Biochemist: A tyrosine on one of the target's strands lies right beneath the binder's loops. The target is a DUF4912 domain-containing protein from an unclassified Sulfurimonas, and the binder is a nanobody, numbered sequentially.

Target: MNLRNKLVLMAVNPNSSFIYWEITDKTVEEFGVDPKNIELLFKLFDEKHHEILEFDSNFALGDYYINHENNHKAIYVKLFLKVGGRLQYILSSNIIKTLDKTIKSSKHSNLIDDGISENLIYTSTLLGGR

Starting nanobody: QVQLQESGGGLVQAGGSLRLSCAASGTTVGDNVFGWYRQAPGKEREFVAAIFPGGGTFYADSVKGRFTISRDNAKNTVYLQMNSLKPEDTAVYYCAVVAFDPLVDRPPQYWGQGTQVTVSS

Predicted complex (target, then binder):
Amino acid sequence: MNLRNKLVLMAVNPNSSFIYWEITDKTVEEFGVDPKNIELLFKLFDEKHHEILEFDSNFALGDYYINHENNHKAIYVKLFLKVGGRLQYILSSNIIKTLDKTIKSSKHSNLIDDGISENLIYTSTLLGGR
Amino acid sequence: QVQLQESGGGLVQAGGSLRLSCAASGTTVGDNVFGWYRQAPGKEREFVAAIFPGGGTFYADSVKGRFTISRDNAKNTVYLQMNSLKPEDTAVYYCAVVAFDPLVDRPPQYWGQGTQVTVSS
């Protein structure tokens, strides 16, 4: 049983990434939308918070292969639920970076760059806070 | 609190096989997205493979058909079976997870310490 929404962005190569998502029926129902008839909008942003591209899906569980330019230092995705004529923000993905020659990690903690970090393909809690 | 411990690396001849393991604690392997990345000296870290909660998998083109990601939910462990190894596969291999933590509002990504794989010609 999965009671949480998920939006996971992972780098594949300099010009491509994939995104995985799960949106719960409870989340959709809280906004008065029928879980069997949803519309999701995904917006990809760069490090300056400029929108790079969009795509949509009608599936609460899915994945998508994103082709993008190799001229952004970092990218992340925001997911929205279409509710009537408006967009309802749901959550943001982790941040991934396009240029990194080194990975830093601690042997017993994955707090190195993941929770507070701006680096690499690490998850950033700062960006998820919007 | 999420911890990932890789094992199974080593020295192997070209054409050989290795199986990497990533033992997880503080998170559930079957409920989160796990991946393997690798980094050779002087190169950027590159994606290798991922496994999703529903069991779907995704592979980098350079390893497709040779590597298999899998998991054992009872042991809370993710695996990377590497067959037909080439010298170009030489790298430190890292396990990664994007794991939800009720004390954190965003899905942070965690990394293991890495395990060295060396493929001799």

Structural biologist: That is target Tyr20, met by binder Val33, Phe52 and Pro53. Nearby, target Val8, Met10, Phe18 and Tyr65 form a largely hydrophobic surface, while the nanobody's framework reaches target Ile103. All these structures and outcomes are predicted rather than measured, so real binding may differ.

Biochemist: What does p.Val98Tyr, in CDR3, do to binding?

Structural biologist: It is predicted to weaken it greatly. The binder's valine rests against target Val8, whereas the tyrosine candidate has no reliable placement. A phenol ring may be too bulky here.

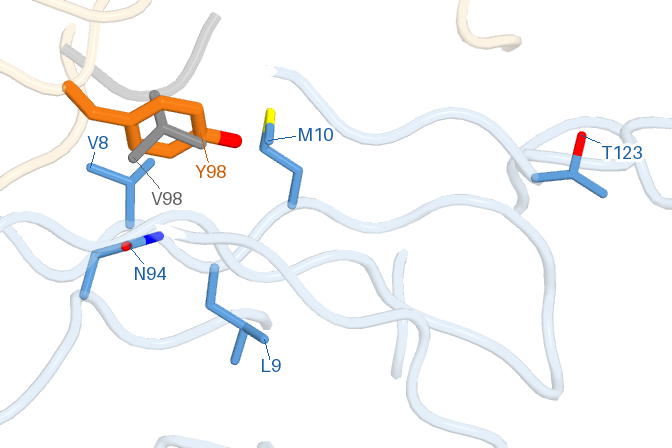
p.Val98Tyr near target Val8, Met10 and Asn94, with the old side chain gray, the new one orange and target residues blue. These views use one predicted model apiece and draw its polar contacts as dashes; only those that persist from model to model count as bonds in the text.

Biochemist: Will p.Val98Ala let the binder engage more strongly?

Structural biologist: No, far less strongly in the prediction, again without a dependable pose. Alanine probably cannot reach target Val8 as well. With larger and smaller both losing, valine seems to fit closely, and it stays.

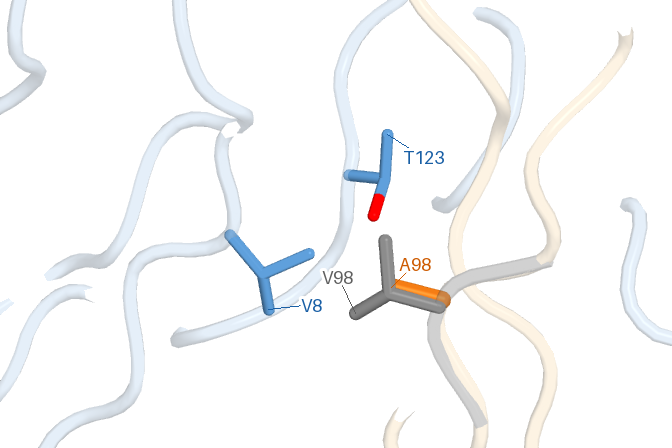
p.Val98Ala laid onto the earlier pose, beside target Val8 and Thr123.

Biochemist: Would a candidate with p.Gly54Arg in CDR2 and p.Pro107Phe in CDR3 beat the start?

Structural biologist: Most likely, yes. Glycine only grazes target Tyr20, and proline target Asn94. In a shifted pose, the arginine lies against target Leu61 and the phenylalanine against target Arg4 and Lys6, whose long hydrocarbon stems can support a ring. Either mutation could be responsible, and both enter the working design.

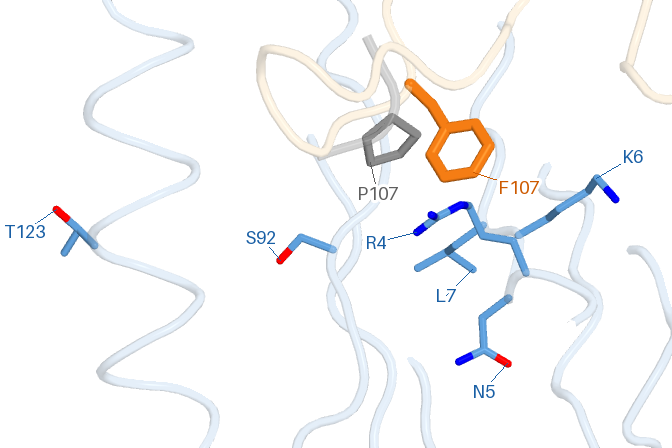
p.Pro107Phe near target Arg4, Asn5 and Lys6.

Biochemist: Which way does binding move with p.Val33Asp in CDR1 and p.Phe100Ile in CDR3?

Structural biologist: Sharply downward, by prediction. The valine covers target Val8 and Tyr20, and the phenylalanine leans on target Arg4, but this candidate cannot be placed with confidence. Burying a carboxylate on hydrophobic surface is a plausible cost, though the two mutations are not separated.

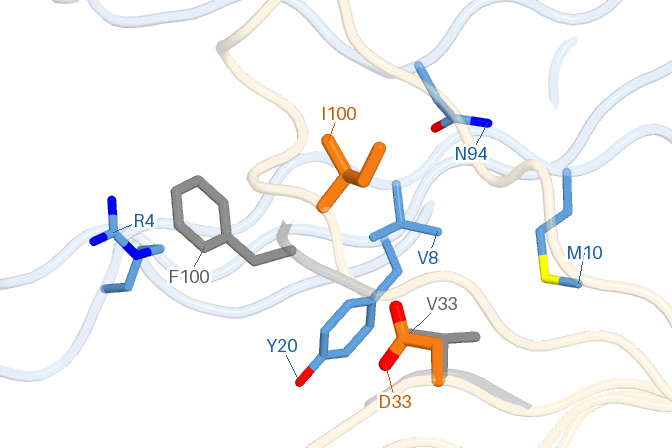
p.Val33Asp and p.Phe100Ile laid onto the earlier pose, near target Arg4, Val8 and Tyr20.

Biochemist: Summarise the consequence of p.Arg54Glu.

Structural biologist: Reduced predicted binding. Both side chains touch target Leu61, so that contact doesn't explain it. Target Glu22 is close by and may favor a positive neighbor over a negative one. Arginine stays.

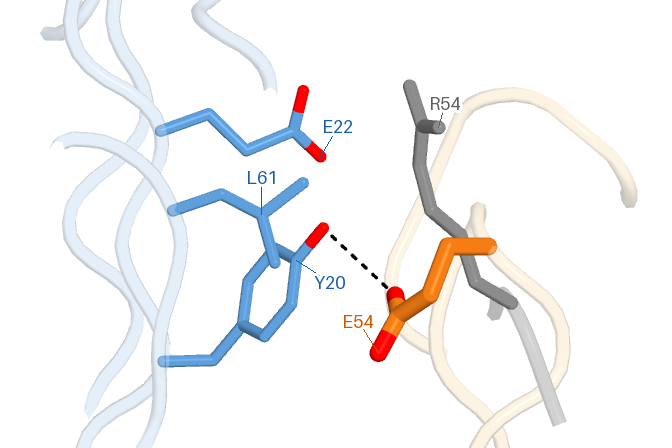
p.Arg54Glu near target Tyr20, Glu22 and Leu61.

Biochemist: Do p.Phe52Tyr, p.Pro53Val, p.Arg54Tyr and p.Phe58Ile, all in and around CDR2, leave binding unchanged?

Structural biologist: No, predicted binding drops steeply, and no trustworthy pose emerges. In the working design, binder Phe52 and Phe58 share target Phe18 and reach target Tyr20 and Tyr65 respectively. Binder Pro53 meets target Lys6 and Tyr20, and binder Arg54 meets target Leu61. Reshaping so much at once may spoil the fit.

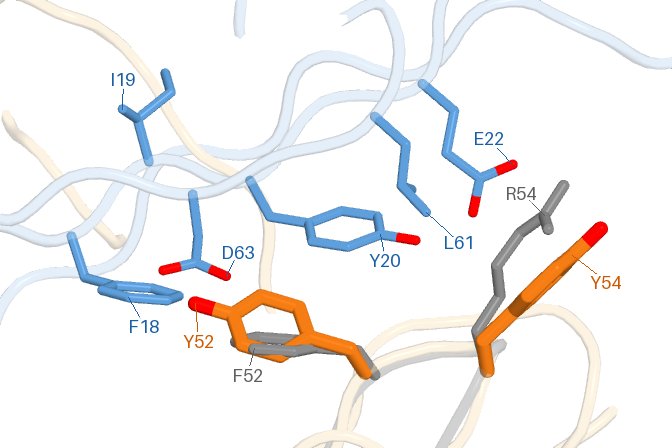
p.Arg54Tyr and p.Phe52Tyr laid onto the earlier pose, near target Phe18, Tyr20 and Leu61.

Biochemist: What do p.Pro53Glu and, in CDR3, p.Arg106Gln do?

Structural biologist: They should weaken binding greatly, and the model finds no convincing placement. The proline sits against target Lys6 and Tyr20, the arginine against target Ile121 and Tyr122. Losing proline's rigidity or arginine's reach could each matter.

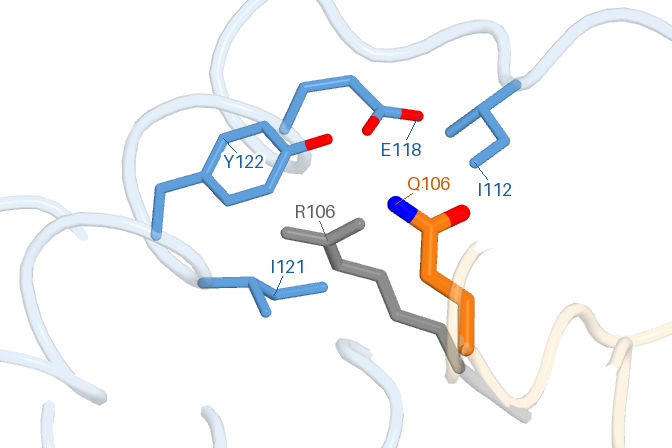
p.Arg106Gln laid onto the earlier pose, near target Glu118, Ile121 and Tyr122.

Biochemist: Will p.Phe100Leu with p.Phe107Ile give stronger engagement?

Structural biologist: No, much weaker in the model. The pose shifts, and although leucine keeps the contact with target Arg4, isoleucine gives up target Arg4 and Lys6 and only brushes target Asn94. Flat rings may suit these basic side chains better than branched groups do, so both phenylalanines remain.

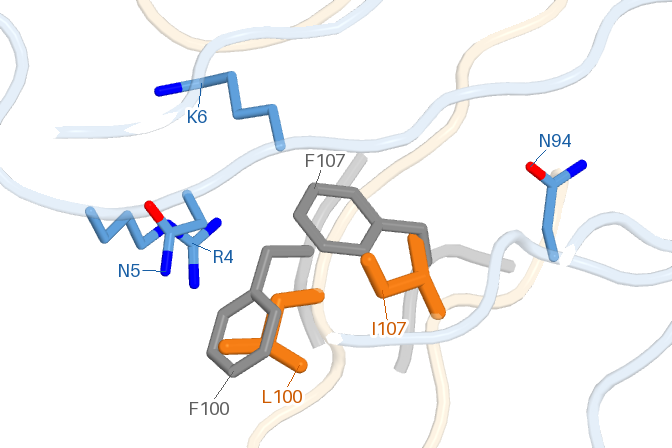
p.Phe107Ile and p.Phe100Leu near target Arg4, Lys6 and Asn94.

Biochemist: Would p.Asp31Val in CDR1, with p.Phe58Val, p.Phe107Leu and p.Tyr110Arg in CDR3 and CDR2, beat the working design?

Structural biologist: Probably not; it would fall far short, with its pose unresolved. Binder Asp31 hardly meets target Lys6, and binder Tyr110 has no lasting contact. The likelier losses are the ring at 58, against target Phe18 and Tyr65, and the ring at 107, against target Arg4 and Lys6, though none is isolated.

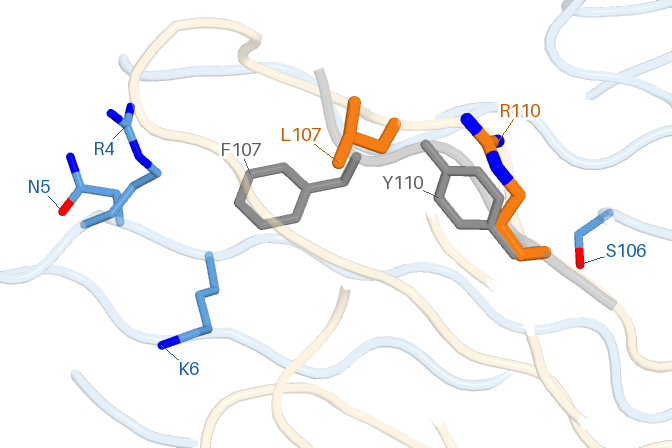
p.Phe107Leu and p.Tyr110Arg laid onto the earlier pose, near target Arg4, Lys6 and Ser106.

Biochemist: Where does binding go with p.Asp31Phe and p.Gly35Ala in CDR1, plus p.Pro53Glu and p.Phe58Ile?

Structural biologist: Far downward, the model suggests, with no credible pose. The aspartate and glycine only skim target Lys6 and Met10 respectively, while the proline and phenylalanine cover target Tyr20, Phe18 and Tyr65 between them. Those last two mutations have each appeared in another losing candidate, which makes them suspects without proving anything.

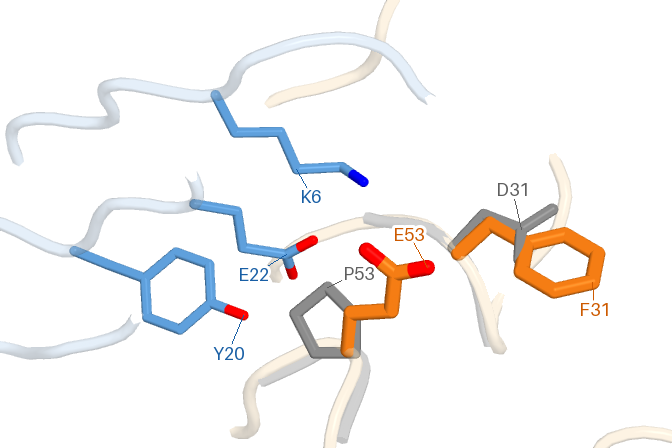
p.Pro53Glu and p.Asp31Phe laid onto the earlier pose, near target Lys6, Tyr20 and Glu22.

Biochemist: Summarise p.Arg106Phe with p.Phe107Tyr.

Structural biologist: Reduced binding is expected, in a different pose. Binder position 106 leaves target Ile121 and Tyr122 for target Val8, Met10, Tyr20, Leu126 and Leu127, while the tyrosine loses target Arg4 and Lys6 and finds no stable partner. The new hydrophobic contacts seem to replace the old arrangement rather than add to it. Neither mutation is kept.

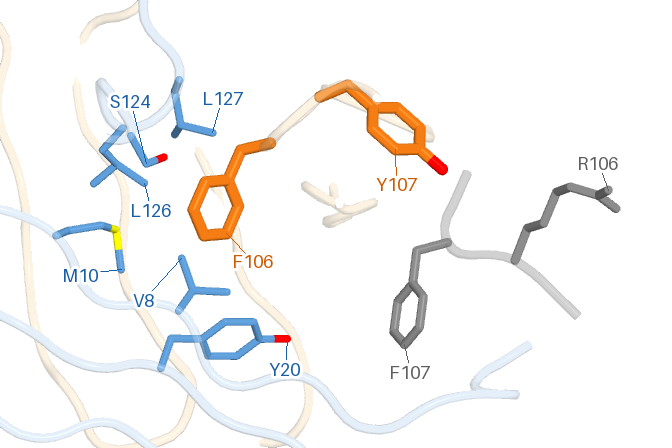
p.Arg106Phe and p.Phe107Tyr, with the old binder laid onto the new pose, near target Val8, Met10, Tyr20 and Leu126.

Biochemist: Does p.Pro108Glu, in CDR3, leave binding unchanged?

Structural biologist: No, predicted binding rises greatly. Proline has no consistent partner, whereas glutamate lies against the target's His108. The pose shifts, and binder Phe107 trades target Arg4 for target Asn94. The gain could come from the new contact or from freeing the loop's backbone. Glutamate joins the working design.

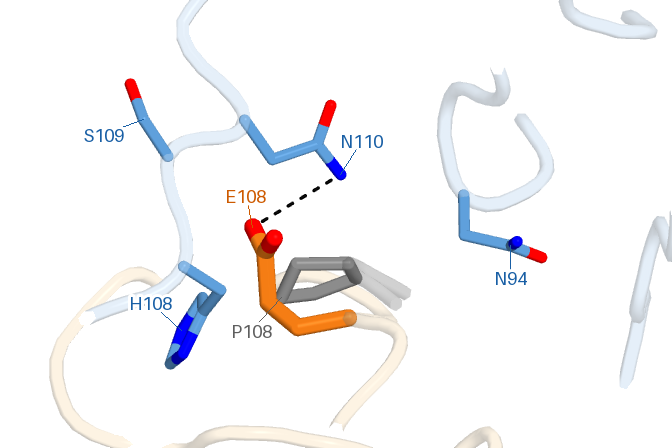
p.Pro108Glu near target Asn94, His108 and Ser109.

Biochemist: What do p.Ala50Leu, in CDR2, and p.Phe100Ile do?

Structural biologist: They weaken predicted binding. Leucine adds target Met10 to alanine's contact with target Phe18, and isoleucine still meets target Arg4. But the pose shifts: binder Phe47 loses target Phe18 and binder Pro53 loses target Lys6, while binder Asp31, Val33 and Phe107 gain contacts. Leucine may crowd the interface, or the missing ring may matter. Both are dropped.

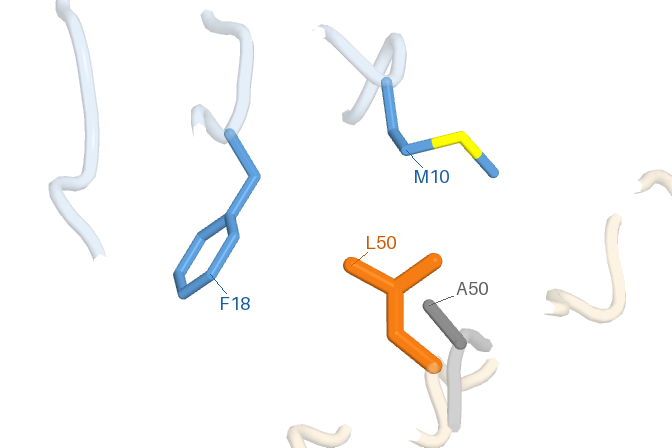
p.Ala50Leu beside target Met10 and Phe18.

Biochemist: Will p.Phe58Tyr let the binder engage more strongly?

Structural biologist: No, about as strongly in the prediction. Either ring lies against target Phe18 and Tyr65, so the hydroxyl appears to be tolerated without adding anything. The working design stands.

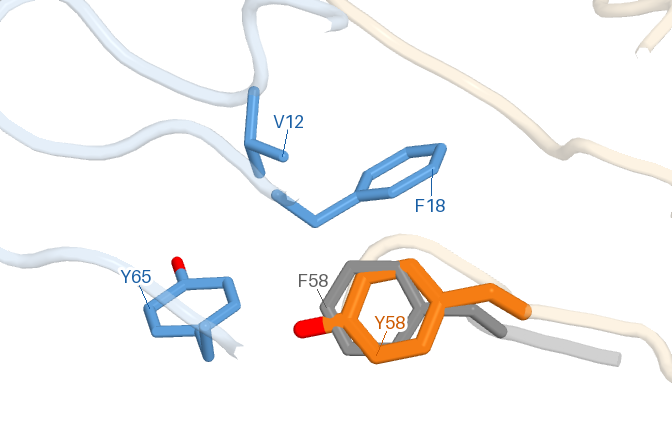
p.Phe58Tyr near target Val12, Phe18 and Tyr65.

Biochemist: Would p.Phe52Met, p.Gly56Lys and p.Phe58Asn in CDR2, with p.Pro102Glu in CDR3, beat the working design?

Structural biologist: Most likely, yes. Where glycine and proline had no steady partners, the lysine forms a salt bridge with target Asp63 and the glutamate another with target Arg4. Methionine keeps target Phe18 and Tyr20 but releases target Asp63, and asparagine keeps only target Tyr65. As the pose shifts, binder Phe107 gains target Val8, and binder Arg54 loses a salt bridge to target Glu22. Charge pairing plausibly helps, but the credit is shared, and all four carry forward.

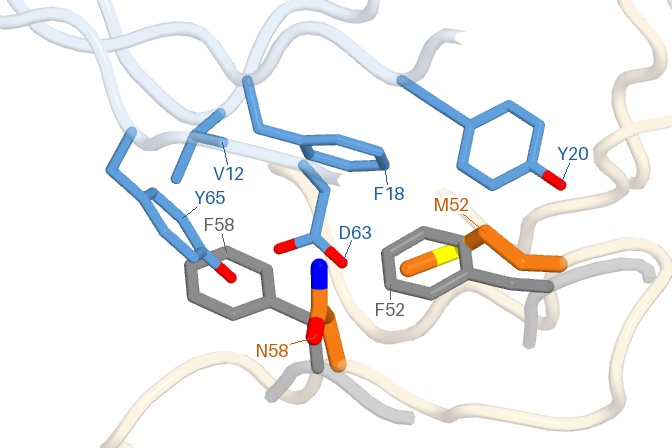
p.Phe52Met and p.Phe58Asn near target Phe18, Tyr20, Asp63 and Tyr65.

Biochemist: Which way does binding move with p.Gln109Thr, in CDR3?

Structural biologist: Nowhere; the prediction stays flat. Glutamine grazes target Met10 and Asn94, while threonine hydrogen-bonds to that asparagine. Such a bond may merely replace one with water. Glutamine is retained.

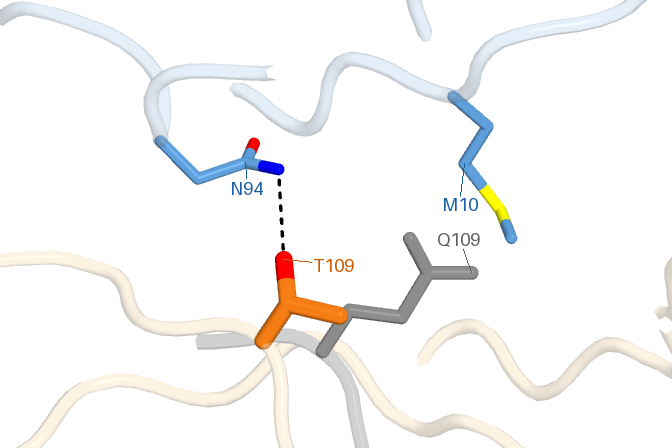
p.Gln109Thr beside target Met10 and Asn94.

Biochemist: Summarise p.Asp31Pro, p.Gly35Leu, p.Ala50Ser and p.Val98Gly together.

Structural biologist: Greatly reduced predicted binding. Proline makes a backbone hydrogen bond to target Lys6, leucine reaches target Met10 and Phe18, and serine keeps target Phe18. But glycine largely surrenders valine's hold on target Val8 and Asn94. In the shifted pose, binder Val33 also loses target Val8, and binder Tyr37 loses target Met10 and its hydrogen bond to the target Ala11 backbone. New framework contacts with target Asn13 and Tyr65 apparently cannot compensate, and nothing is kept.

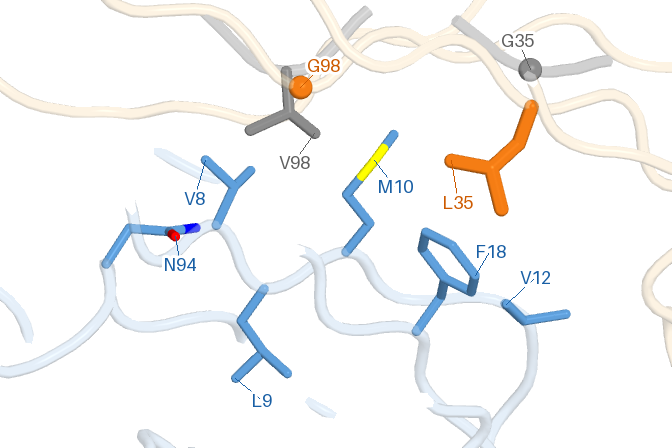
p.Val98Gly and p.Gly35Leu near target Val8, Met10, Phe18 and Asn94.

Biochemist: Do p.Met52Ile, p.Asn58Phe, p.Glu102Asp and p.Phe107Pro leave binding unchanged?

Structural biologist: No, predicted binding goes down. Isoleucine preserves methionine's contacts, and phenylalanine adds target Phe18 and Asp63. However, the shorter aspartate loses the salt bridge to target Arg4, and proline gives up target Lys6 and Val8, touching target Ser93 and Asn94. Those losses may outweigh the gains, which include a salt bridge from binder Arg54 to target Asp63 as the pose shifts.

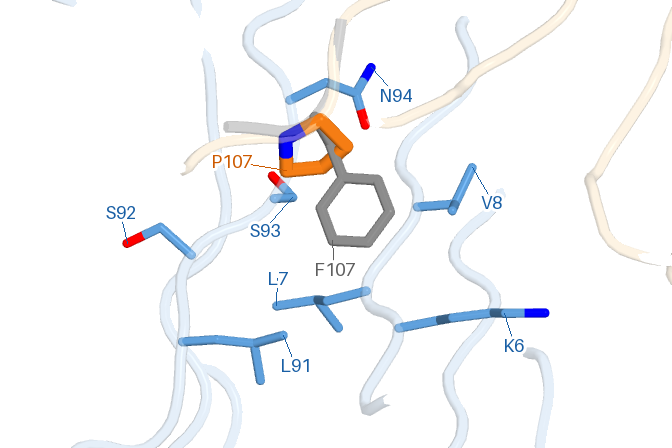
p.Phe107Pro near target Lys6, Val8, Ser93 and Asn94.

Biochemist: Which design comes out best overall?

Structural biologist: The one carrying p.Phe52Met, p.Gly54Arg, p.Gly56Lys, p.Phe58Asn, p.Pro102Glu, p.Pro107Phe and p.Pro108Glu. It is predicted to bind far better than the start, with a confidently modelled interface.

Final nanobody: QVQLQESGGGLVQAGGSLRLSCAASGTTVGDNVFGWYRQAPGKEREFVAAIMPRGKTNYADSVKGRFTISRDNAKNTVYLQMNSLKPEDTAVYYCAVVAFDELVDRFEQYWGQGTQVTVSS

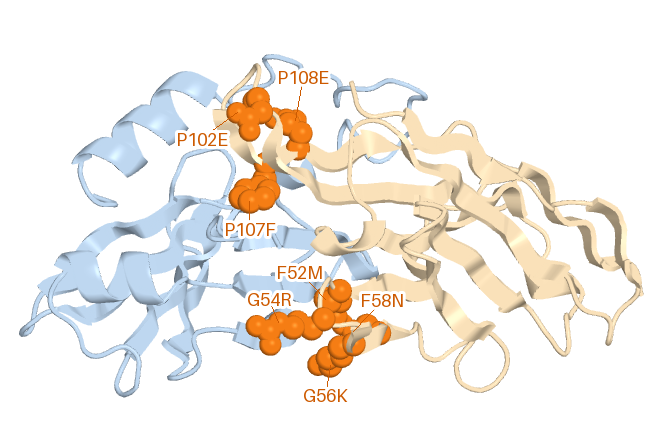
The final complex, with the target pale blue, the binder pale orange and side chains that differ from the start as orange spheres.

Biochemist: So what does this target want from a binder?

Structural biologist: The predictions favor a snug hydrophobic center over target Val8, Met10, Phe18 and Tyr20, supplied by binder Val33, Tyr37, Phe47, Ala50, Met52, Pro53 and Val98, with the framework also covering target Ile103. Binder Phe100 and Phe107 lie against target Arg4 and Lys6 respectively, and every candidate replacing either ring loses, though always alongside other mutations.

Around that center, they favor complementary charges: binder Lys56 for target Asp63, binder Glu102 for target Arg4, and binder Arg106 for target Glu118. Glutamate at binder position 108 is the clearest single gain, although its histidine contact is not evident in the final interface. Binder positions 58 and 109 allow some variety.

They disfavor resizing binder Val98, putting glutamate at binder position 54 and, less certainly, placing acids at 33 or 53. Above all, they favor additions that preserve the central fit, since extra contacts that come with losses there bring no predicted benefit.